A methionine on a β-strand of the target protein, Hpa3, offers a binder a flexible, greasy side chain to rest against. Nearby runs a helix bearing valines, leucines and a glutamate.

Target sequence: MTSDQINVDSMVASFFSGLGIRLGLTDALVQRLREGETVLGPAGMLCRVHAQPRNDGVSGFPEVILPLAARELEGDEVVTLLALQEQLLTEYGWRLTMSNLGLLCICPLLLAQTPEDVAATLERGQIVARVVLDALVTQAGSAREAVV

Starting design, a 94-residue minibinder: SSLREEVKEIARKFGLNLGEDDPLFNLIFLFKKAMRSYPGKKEILKSIARIFYRILIRGYAKEFSVEKLERLFYELASDHGLSEDDADEIIEEV

This is the structural model for those sequences.
């Protein structure tokens, strides 16, 4: 097991090194990301990556964290979010999940196989996350105007 | 709150073994929250249920069997005032 474990550790290290180059992250941020910490991505959204060793390499499972607590959403915001989740799934193969702190996350349905694909997913996910937030802010603004 | 506990109970009943950070847990939570916002508004409830069922099948049928997901859908629809005929109609459309 020791020589197989060393090879797995090397593959994971190489995966995150490649990811850091693609995202333009410092070595310190890459190490934090490898340790499972959330890091601030280049487009201003918190990002996390789970790495899973596989028979033929390492697969990454990227997540983009939204600053939204699901329990604080209003009914029409929730319906909007469900409709957006259907679009995310259909157009990109992404799902919404929830962090252990109750914040919404965007994650892909399929695991990415290369650092390049994970980086592209995180970059696109930060843009998509911004669109989701903007849609919900617009909905919340309309609801407040109707009440006032 | 009790909504999270309701989702945990439904997940346990159907053997889904969902953590609160699981995408399916989140989907069920959002569905129940949306349905509770429109009590008695049958056409809106059906519209929400159609969106939910499409996501459920398209996003999770590979991971969980279609039969299990259909049974889950019937339970959730019934919990929120949709008849078995309403659920049948939605399943046939998708």
């Amino acid at each position: 097991m020791t020589s197989d474990q060393i090879n797995v550790d090397s593959m994971v290290a190489s995966f995150f090194s490649g990811l850091g180059i693609r995202l333009g992250l410092t070595d310190a941020l890459v190490q934090r990301l490898r340790e499972g910490e959330t890091v601030l991505g280049p487009a201003g959204m918190l990002c996390r990556v789970h790495a899973q060793p596989r028979n033929d390499g390492v697969s990454g499972f990227p997540e983009v964290i939204l600053p939204l607590a699901a329990r604080e959403l209003e009914g029409d915001e929730v319906v909007t979010l469900l409709a957006l989740q259907e679009q995310l799934l259909t157009e990109y193969g992404w799902r919404l999940t929830m962090s252990n702190l109750g914040l919404l996350c965007i994650c892909p349905l399929l695991l990415a196989q290369t650092p390049e694909d994970v980086a592209a997913t995180l970059e696109r996910g930060q843009i998509v996350a911004r669109v989701v937030l903007d849609a919900l802010v617009t909905q919340a603004g309309s609801a407040r105007e109707a009440v006032v | 709150s009790s909504l999270r506990e309701e989702v945990k109970e439904i997940a346990r009943k159907f053997g889904l073994n969902l953590g609160e950070d699981d995408p399916l847990f989140n989907l069920i939570f959002l569905f129940k929250k949306a349905m509770r916002s429109y009590p008695g508004k049958k056409e809106i409830l059906k519209s929400i249920a159609r969106i939910f069922y499409r996501i459920l099948i398209r996003g999770y049928a590979k991971e969980f069997s279609v039969e299990k997901l259909e049974r889950l859908f019937y339970e959730l629809a019934s919990d929120h005032g949709l008849s078995e005929d309403d659920a049948d109609e939605i399943i046939e459309e998708v």

That methionine is the target's M98. The binder's second helix lies across it and target V78, while its third helix reaches from target V79 to R95. Every structure and outcome here is computed rather than measured. Each round mutates the reference, meaning the best binder so far.

## Round 1

Binder Y38, in a loop, grazes target G75, D76 and V79, while I55, in the third helix, packs against target Q85 and E86. What is Y38F+I55Q predicted to do to binding?

Result: It impairs binding greatly. F38 rests on target G75, and Q55 adds hydrogen bonds to Q85 and the L82 backbone. These may not repay the loss of a hydrophobic side chain, though the missing tyrosine hydroxyl could also matter.

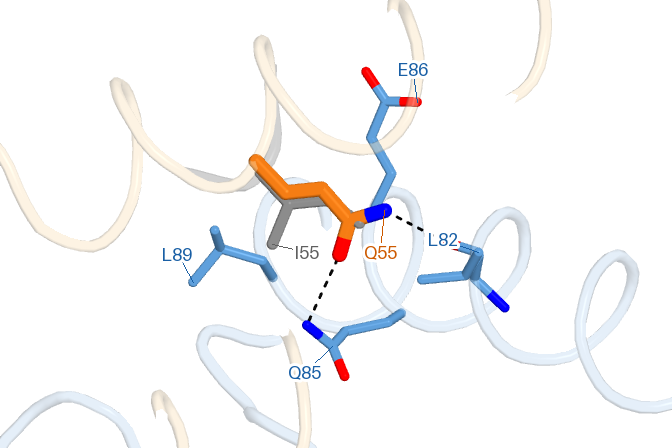
I55Q beside target L82, Q85, E86 and L89, with the old side chain gray, the new one orange and target residues blue. The close-ups each come from a single predicted structure, whose polar contacts are dashed; the discussion ignores those that don't recur across predictions.

## Round 2

Binder R4, in the first helix, brushes target M98, and A34, in the second, sits against target V78. Is R4F+A34W a predicted improvement or regression?

Result: A large regression, with no reliable placement on the target. Tryptophan probably cannot fit where alanine did, but R4F is not tested alone.

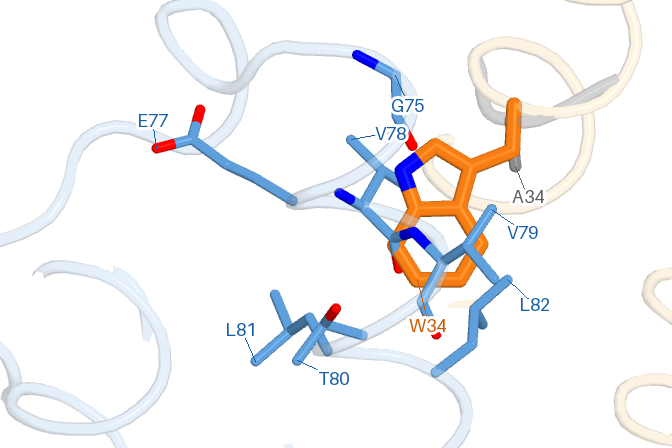
A34W, overlaid on the reference pose, near target V78, V79 and L82.

## Round 3

Binder loop residue D21 makes a backbone hydrogen bond with target T97, and F29, in the second helix, lies on target M98. How does D21N+F29Y rate?

Result: Beneficial, the prediction says, and it becomes the reference. N21 keeps the T97 bond and adds one to target N100, while Y29 covers target A70 as well as M98. Either the neutral amide or the extended ring could be responsible.

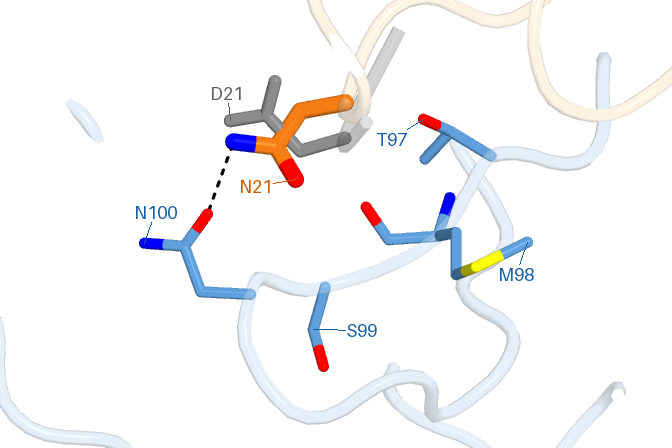
D21N beside target T97, M98, S99 and N100.

## Round 4

Binder E63, in the third helix, forms a salt bridge with target R95. Is E63I predicted to bind worse than the reference?

Result: No, it is about equivalent, and E63 stays. Isoleucine makes no lasting target contact, so the bridge seems to be worth little, as is common for charge pairs exposed to water.

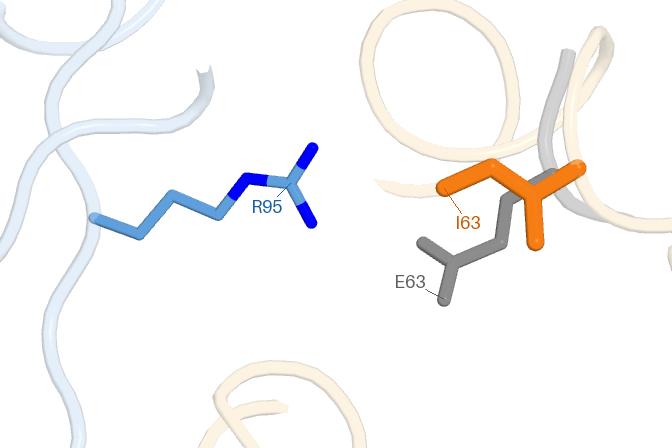
E63I near target R95.

## Round 5

Binder Y60, also in the third helix, packs against target R95. What's the verdict on Y60D?

Result: Unfavourable, with much weaker predicted binding. D60 forms a salt bridge with R95, but binder N21 loses its bond to target T97, and binder R58 its bridge to target E86. A short carboxylate is probably a poor substitute for nonpolar bulk against the arginine's long side chain.

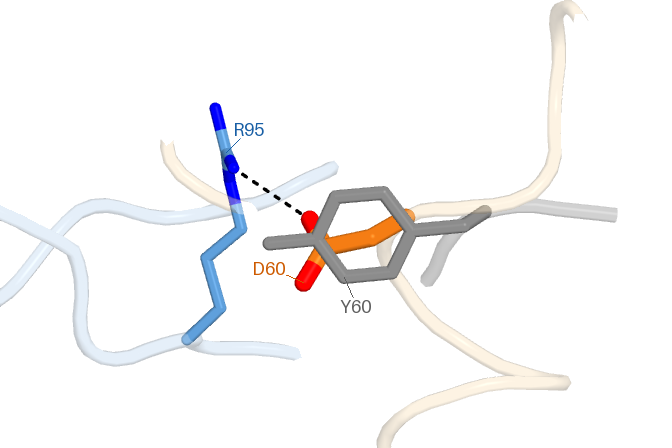
Y60D beside target R95, with the old binder overlaid on the new pose.

## Round 6

In the binder's second helix, N26 lies against target T97 and M98, and L30 against target V78 and L82. How does N26D+L30H affect modelled binding?

Result: It impairs it severely, leaving no dependable pose. Putting a charge and a polar ring against largely hydrophobic surface likely costs too much in lost hydration, though their shares cannot be separated.

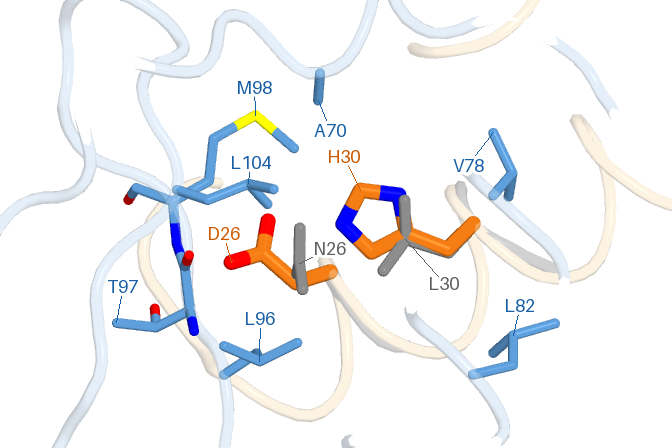
N26D+L30H, overlaid on the reference pose, near target V78, L82, T97 and M98.

## Round 7

Along that helix, binder L27 skims target L82 and Q85. Binder K33 packs against target R71, L73 and V78 and hydrogen-bonds to the backbone of R71 and L73. Is L27K+K33A a step forward or back?

Result: A large predicted step back, with no convincing complex. Alanine has neither lysine's long hydrocarbon stem nor its hydrogen-bonding tip. A new charge near target L82 may also hurt.

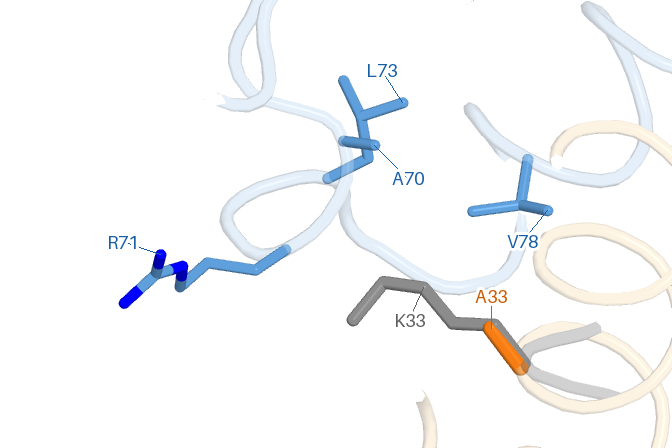
K33A, overlaid on the reference pose, near target A70, R71, L73 and V78.

## Round 8

Binder L27 has only glancing contact with target L82 and Q85, whereas L30 sits on target V78 and L82. How would you rate L27Y+L30F?

Result: Harmful, according to the model. Y27 hydrogen-bonds to target Q85 and the L96 backbone, and F30 reaches further, to target A70, L81 and M98. However, binder N21 loses its T97 bond and Y29 leaves A70. The rings may crowd their neighbours out of place.

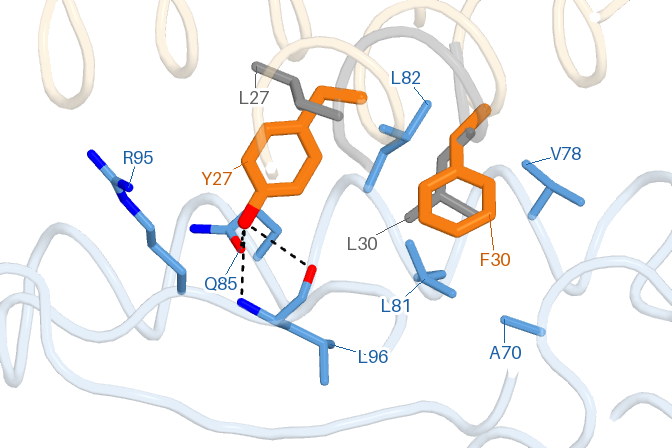
L27Y+L30F among target A70, V78, L81, L82, Q85 and L96.

## Round 9

Binder N26 rests against T97 and M98 on the target's strand. Is N26A expected to bind worse than the reference?

Result: No, it is predicted to bind better, and is carried forward. A26 touches only T97, and binder P23 regains its starting contact with that residue, although N21 loses its bond there. Alanine favours helices and spares a polar amide from burial, which may let this helix settle against the strand.

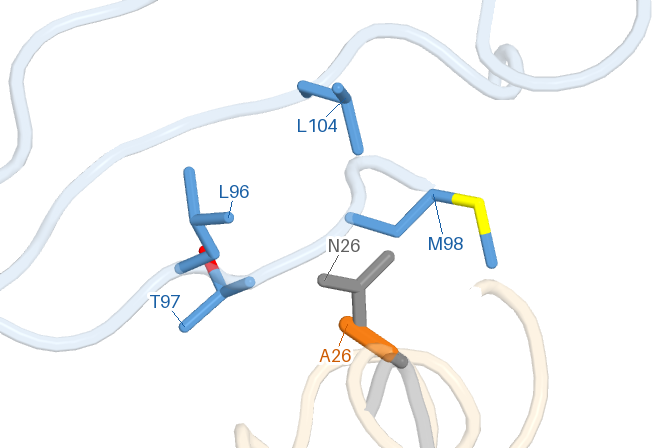
N26A beside target L96, T97, M98 and L104.

## Round 10

Binder L27 now just brushes target L82, and Y60 still leans on target R95. What's the verdict on L27V+Y60I?

Result: Neutral. Predicted binding is about unchanged, so the reference stands. V27 meets target Q85, and I60 packs on target L89 and R95. Set beside Y60D, this suggests that position 60 needs hydrophobic bulk more than an aromatic ring.

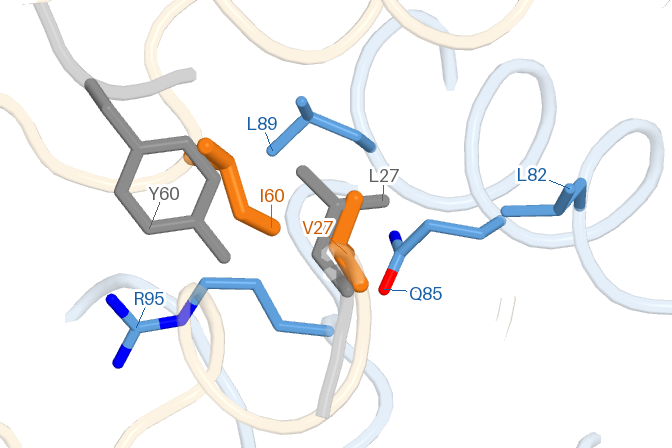
L27V+Y60I near target L82, Q85, L89 and R95.

## Round 11

Binder Y29 covers target A70 and M98, while K33 lies along target R71, L73 and V78, bonding to the loop backbone. What does Y29L+K33Y do to predicted binding?

Result: It weakens it sharply, and no trustworthy pose emerges. Leucine offers less surface than tyrosine, and a rigid ring at 33 is unlikely to reproduce lysine's bonds. Both variants lacking K33 fare badly, though each carries another mutation.

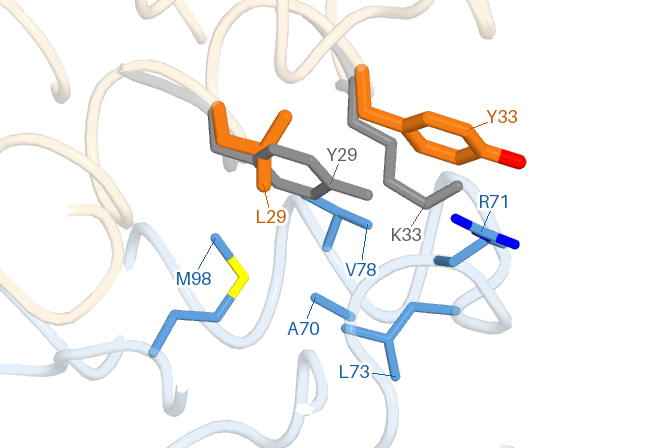
Y29L+K33Y, overlaid on the reference pose, near target A70, R71, L73, V78 and M98.

## Round 12

Binder R58, in the third helix, forms a salt bridge with target E86. Is R58L an improvement or a regression?

Result: Neither; its predicted binding is on par, and R58 stays. Leucine only grazes target E86, L89 and T90. The bridge may be dispensable because binder R54 also pairs with E86.

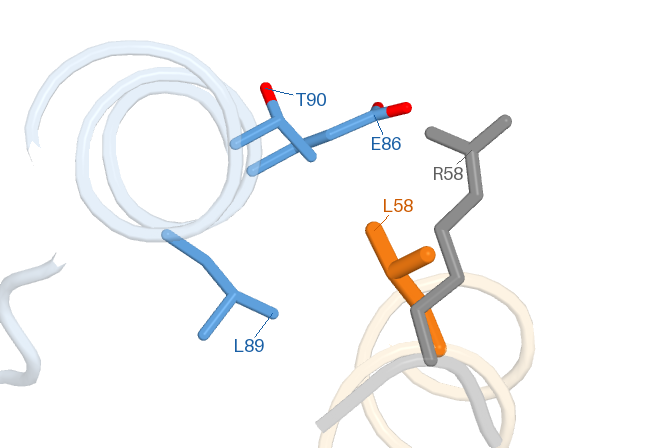
R58L near target E86, L89 and T90.

## Round 13

Binder P23, at the start of the second helix, packs against target R95 and T97. How does P23E rate?

Result: Harmful to predicted binding. E23 keeps those contacts and reaches target C107, but forms no salt bridge with R95, and binder N21 loses its bond to target N100. Proline's rigidity may help position the preceding loop.

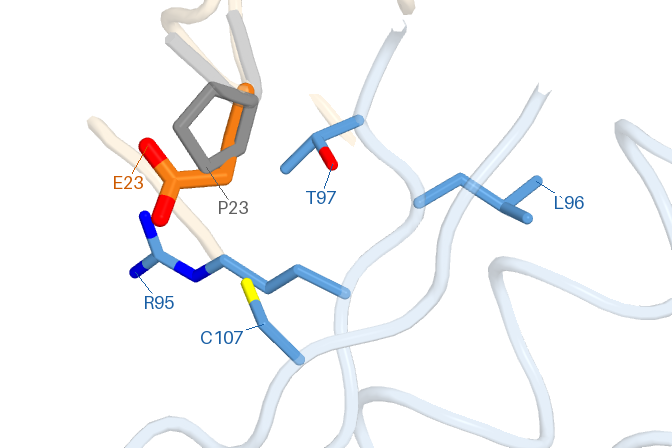
P23E beside target R95, L96, T97 and C107.

## Round 14

Binder N21 hydrogen-bonds to target N100, while Y74, in the fourth helix, has no persistent target contact. Is N21D+Y74R predicted to bind worse than the reference?

Result: No, it is roughly equivalent, and is not kept. D21 merely skims target T97 and M98, and R74 stays clear of the target. The N100 bond thus looks optional, which hints, without proving it, that F29Y mattered more in round 3.

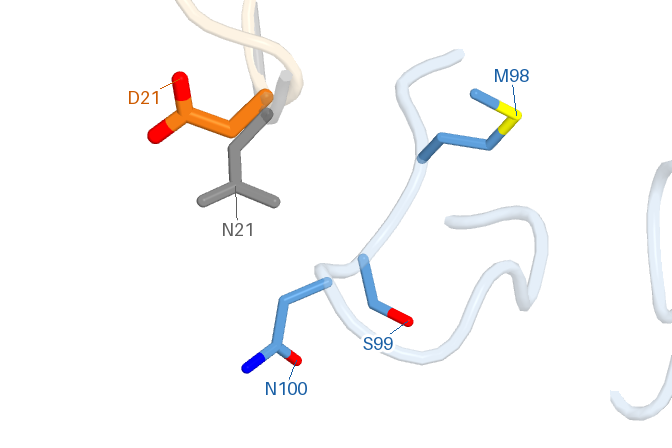
N21D beside target M98, S99 and N100.

## Round 15

Binder R4 lightly touches target M98, S99, N100 and G102, and I48, in the third helix, packs on target V79. What's the verdict on R4K+I48L?

Result: Neutral, with similar predicted binding and the same reference. K4 still brushes M98 and G102, and L48 still meets V79. Both swaps preserve side-chain character, which probably explains the tolerance.

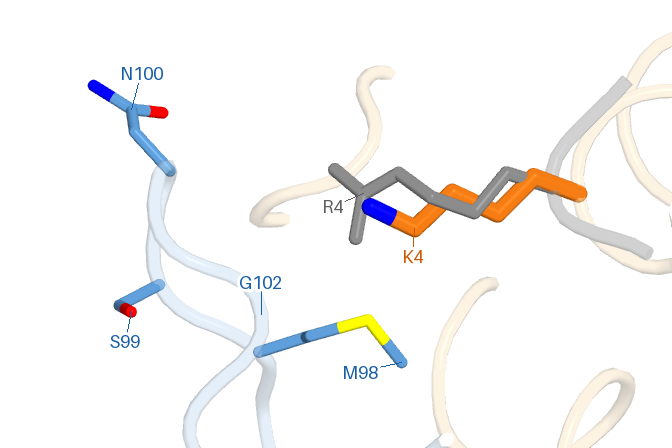
R4K near target M98, S99, N100 and G102.

## Round 16

Binder L27 grazes target L82, while Y38 rests on target G75 and hydrogen-bonds to the D76 backbone. What is L27W+Y38K expected to do to binding?

Result: It impairs binding greatly. W27 contacts target L81, L82, Q85 and L96, and K38 forms a salt bridge with D76. Yet binder L30 comes off L82 and N21 loses its N100 bond. Tryptophan may wedge the surfaces apart, or the loop may need its tyrosine.

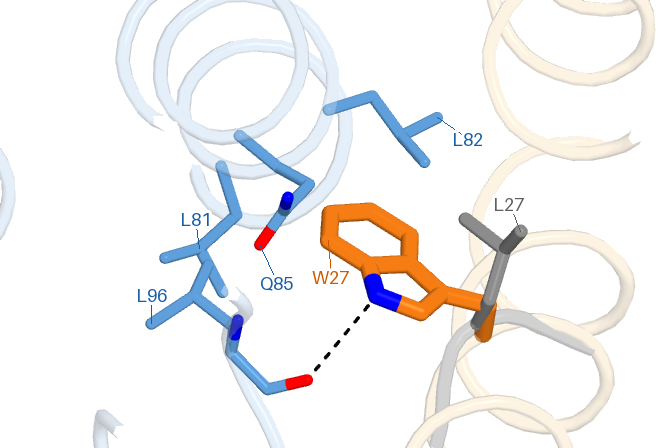
L27W among target L81, L82, Q85 and L96.

## Round 17

Binder P23 lies against target R95 and T97, and I51, in the third helix, against target L82. Is P23V+I51L a predicted gain or loss?

Result: A large loss, with no credible docking. Losing proline again may unsettle the start of the helix, and leucine branches differently from isoleucine. No contacts are available to tell these explanations apart.

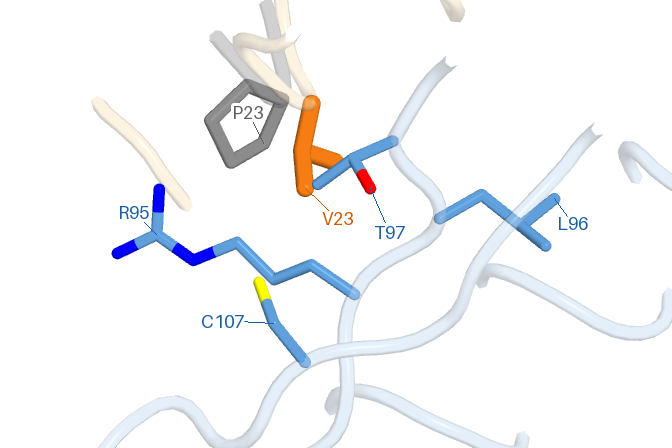
P23V, overlaid on the reference pose, near target R95, L96, T97 and C107.

## Round 18

Binder I48 packs on target V79, while E63 no longer holds any steady target contact. How does I48T+E63Q rate?

Result: Neutral, as predicted, so the reference stays. T48 only skims target V79 and L82, Q63 makes no lasting contact, and binder I51 picks up target A83. Both mutated positions seem peripheral.

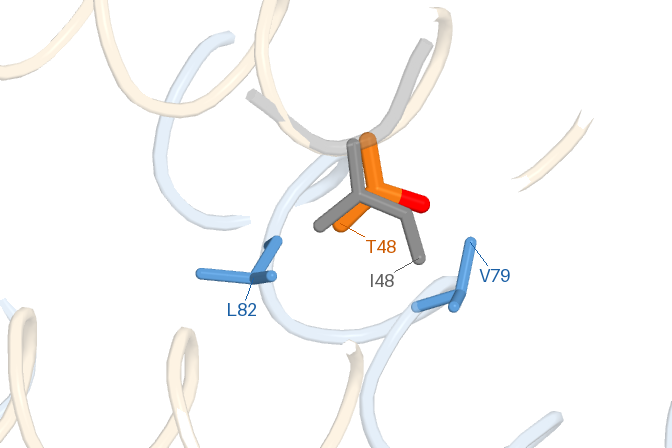
I48T near target V79 and L82.

## What Hpa3 wants

The best design is the round 9 variant, carrying D21N+N26A+F29Y. It is predicted to bind far better than the start, with a confidently modelled interface.

Final design: SSLREEVKEIARKFGLNLGENDPLFALIYLFKKAMRSYPGKKEILKSIARIFYRILIRGYAKEFSVEKLERLFYELASDHGLSEDDADEIIEEV

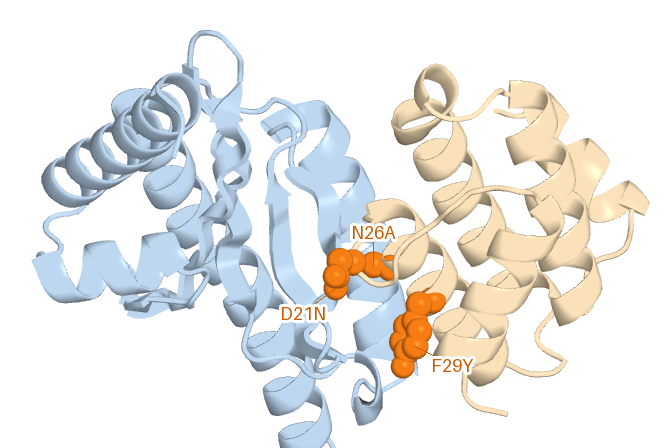
The final complex, with the target pale blue, the binder pale orange and the side chains changed from the start as orange spheres.

The predictions favour a closely fitted, mostly nonpolar second helix on the binder. Single mutations support proline at 23 and alanine at 26, both against target T97. Paired mutations point, less firmly, to tyrosine at 29 over target A70 and M98, leucine at 30 and alanine at 34 on target V78, and lysine at 33 bonding to the backbone of target R71 and L73. Leucine or valine suits position 27.

Elsewhere on the binder, the predictions favour hydrophobic bulk at 60 against target R95. Paired evidence also supports keeping Y38 by target G75 and D76, I51 on target L82, and I55 on target Q85 and E86. Positions 21, 48, 58 and 63 tolerate the alternatives tried, and R54 is untested.

They disfavour acids at binder positions 23 and 60, and probably polar replacements at 30 and 55 or large rings at 27, 30 and 34. Extra hydrogen bonds and salt bridges repeatedly accompany weaker predicted binding, so this target appears to reward fit above added contacts.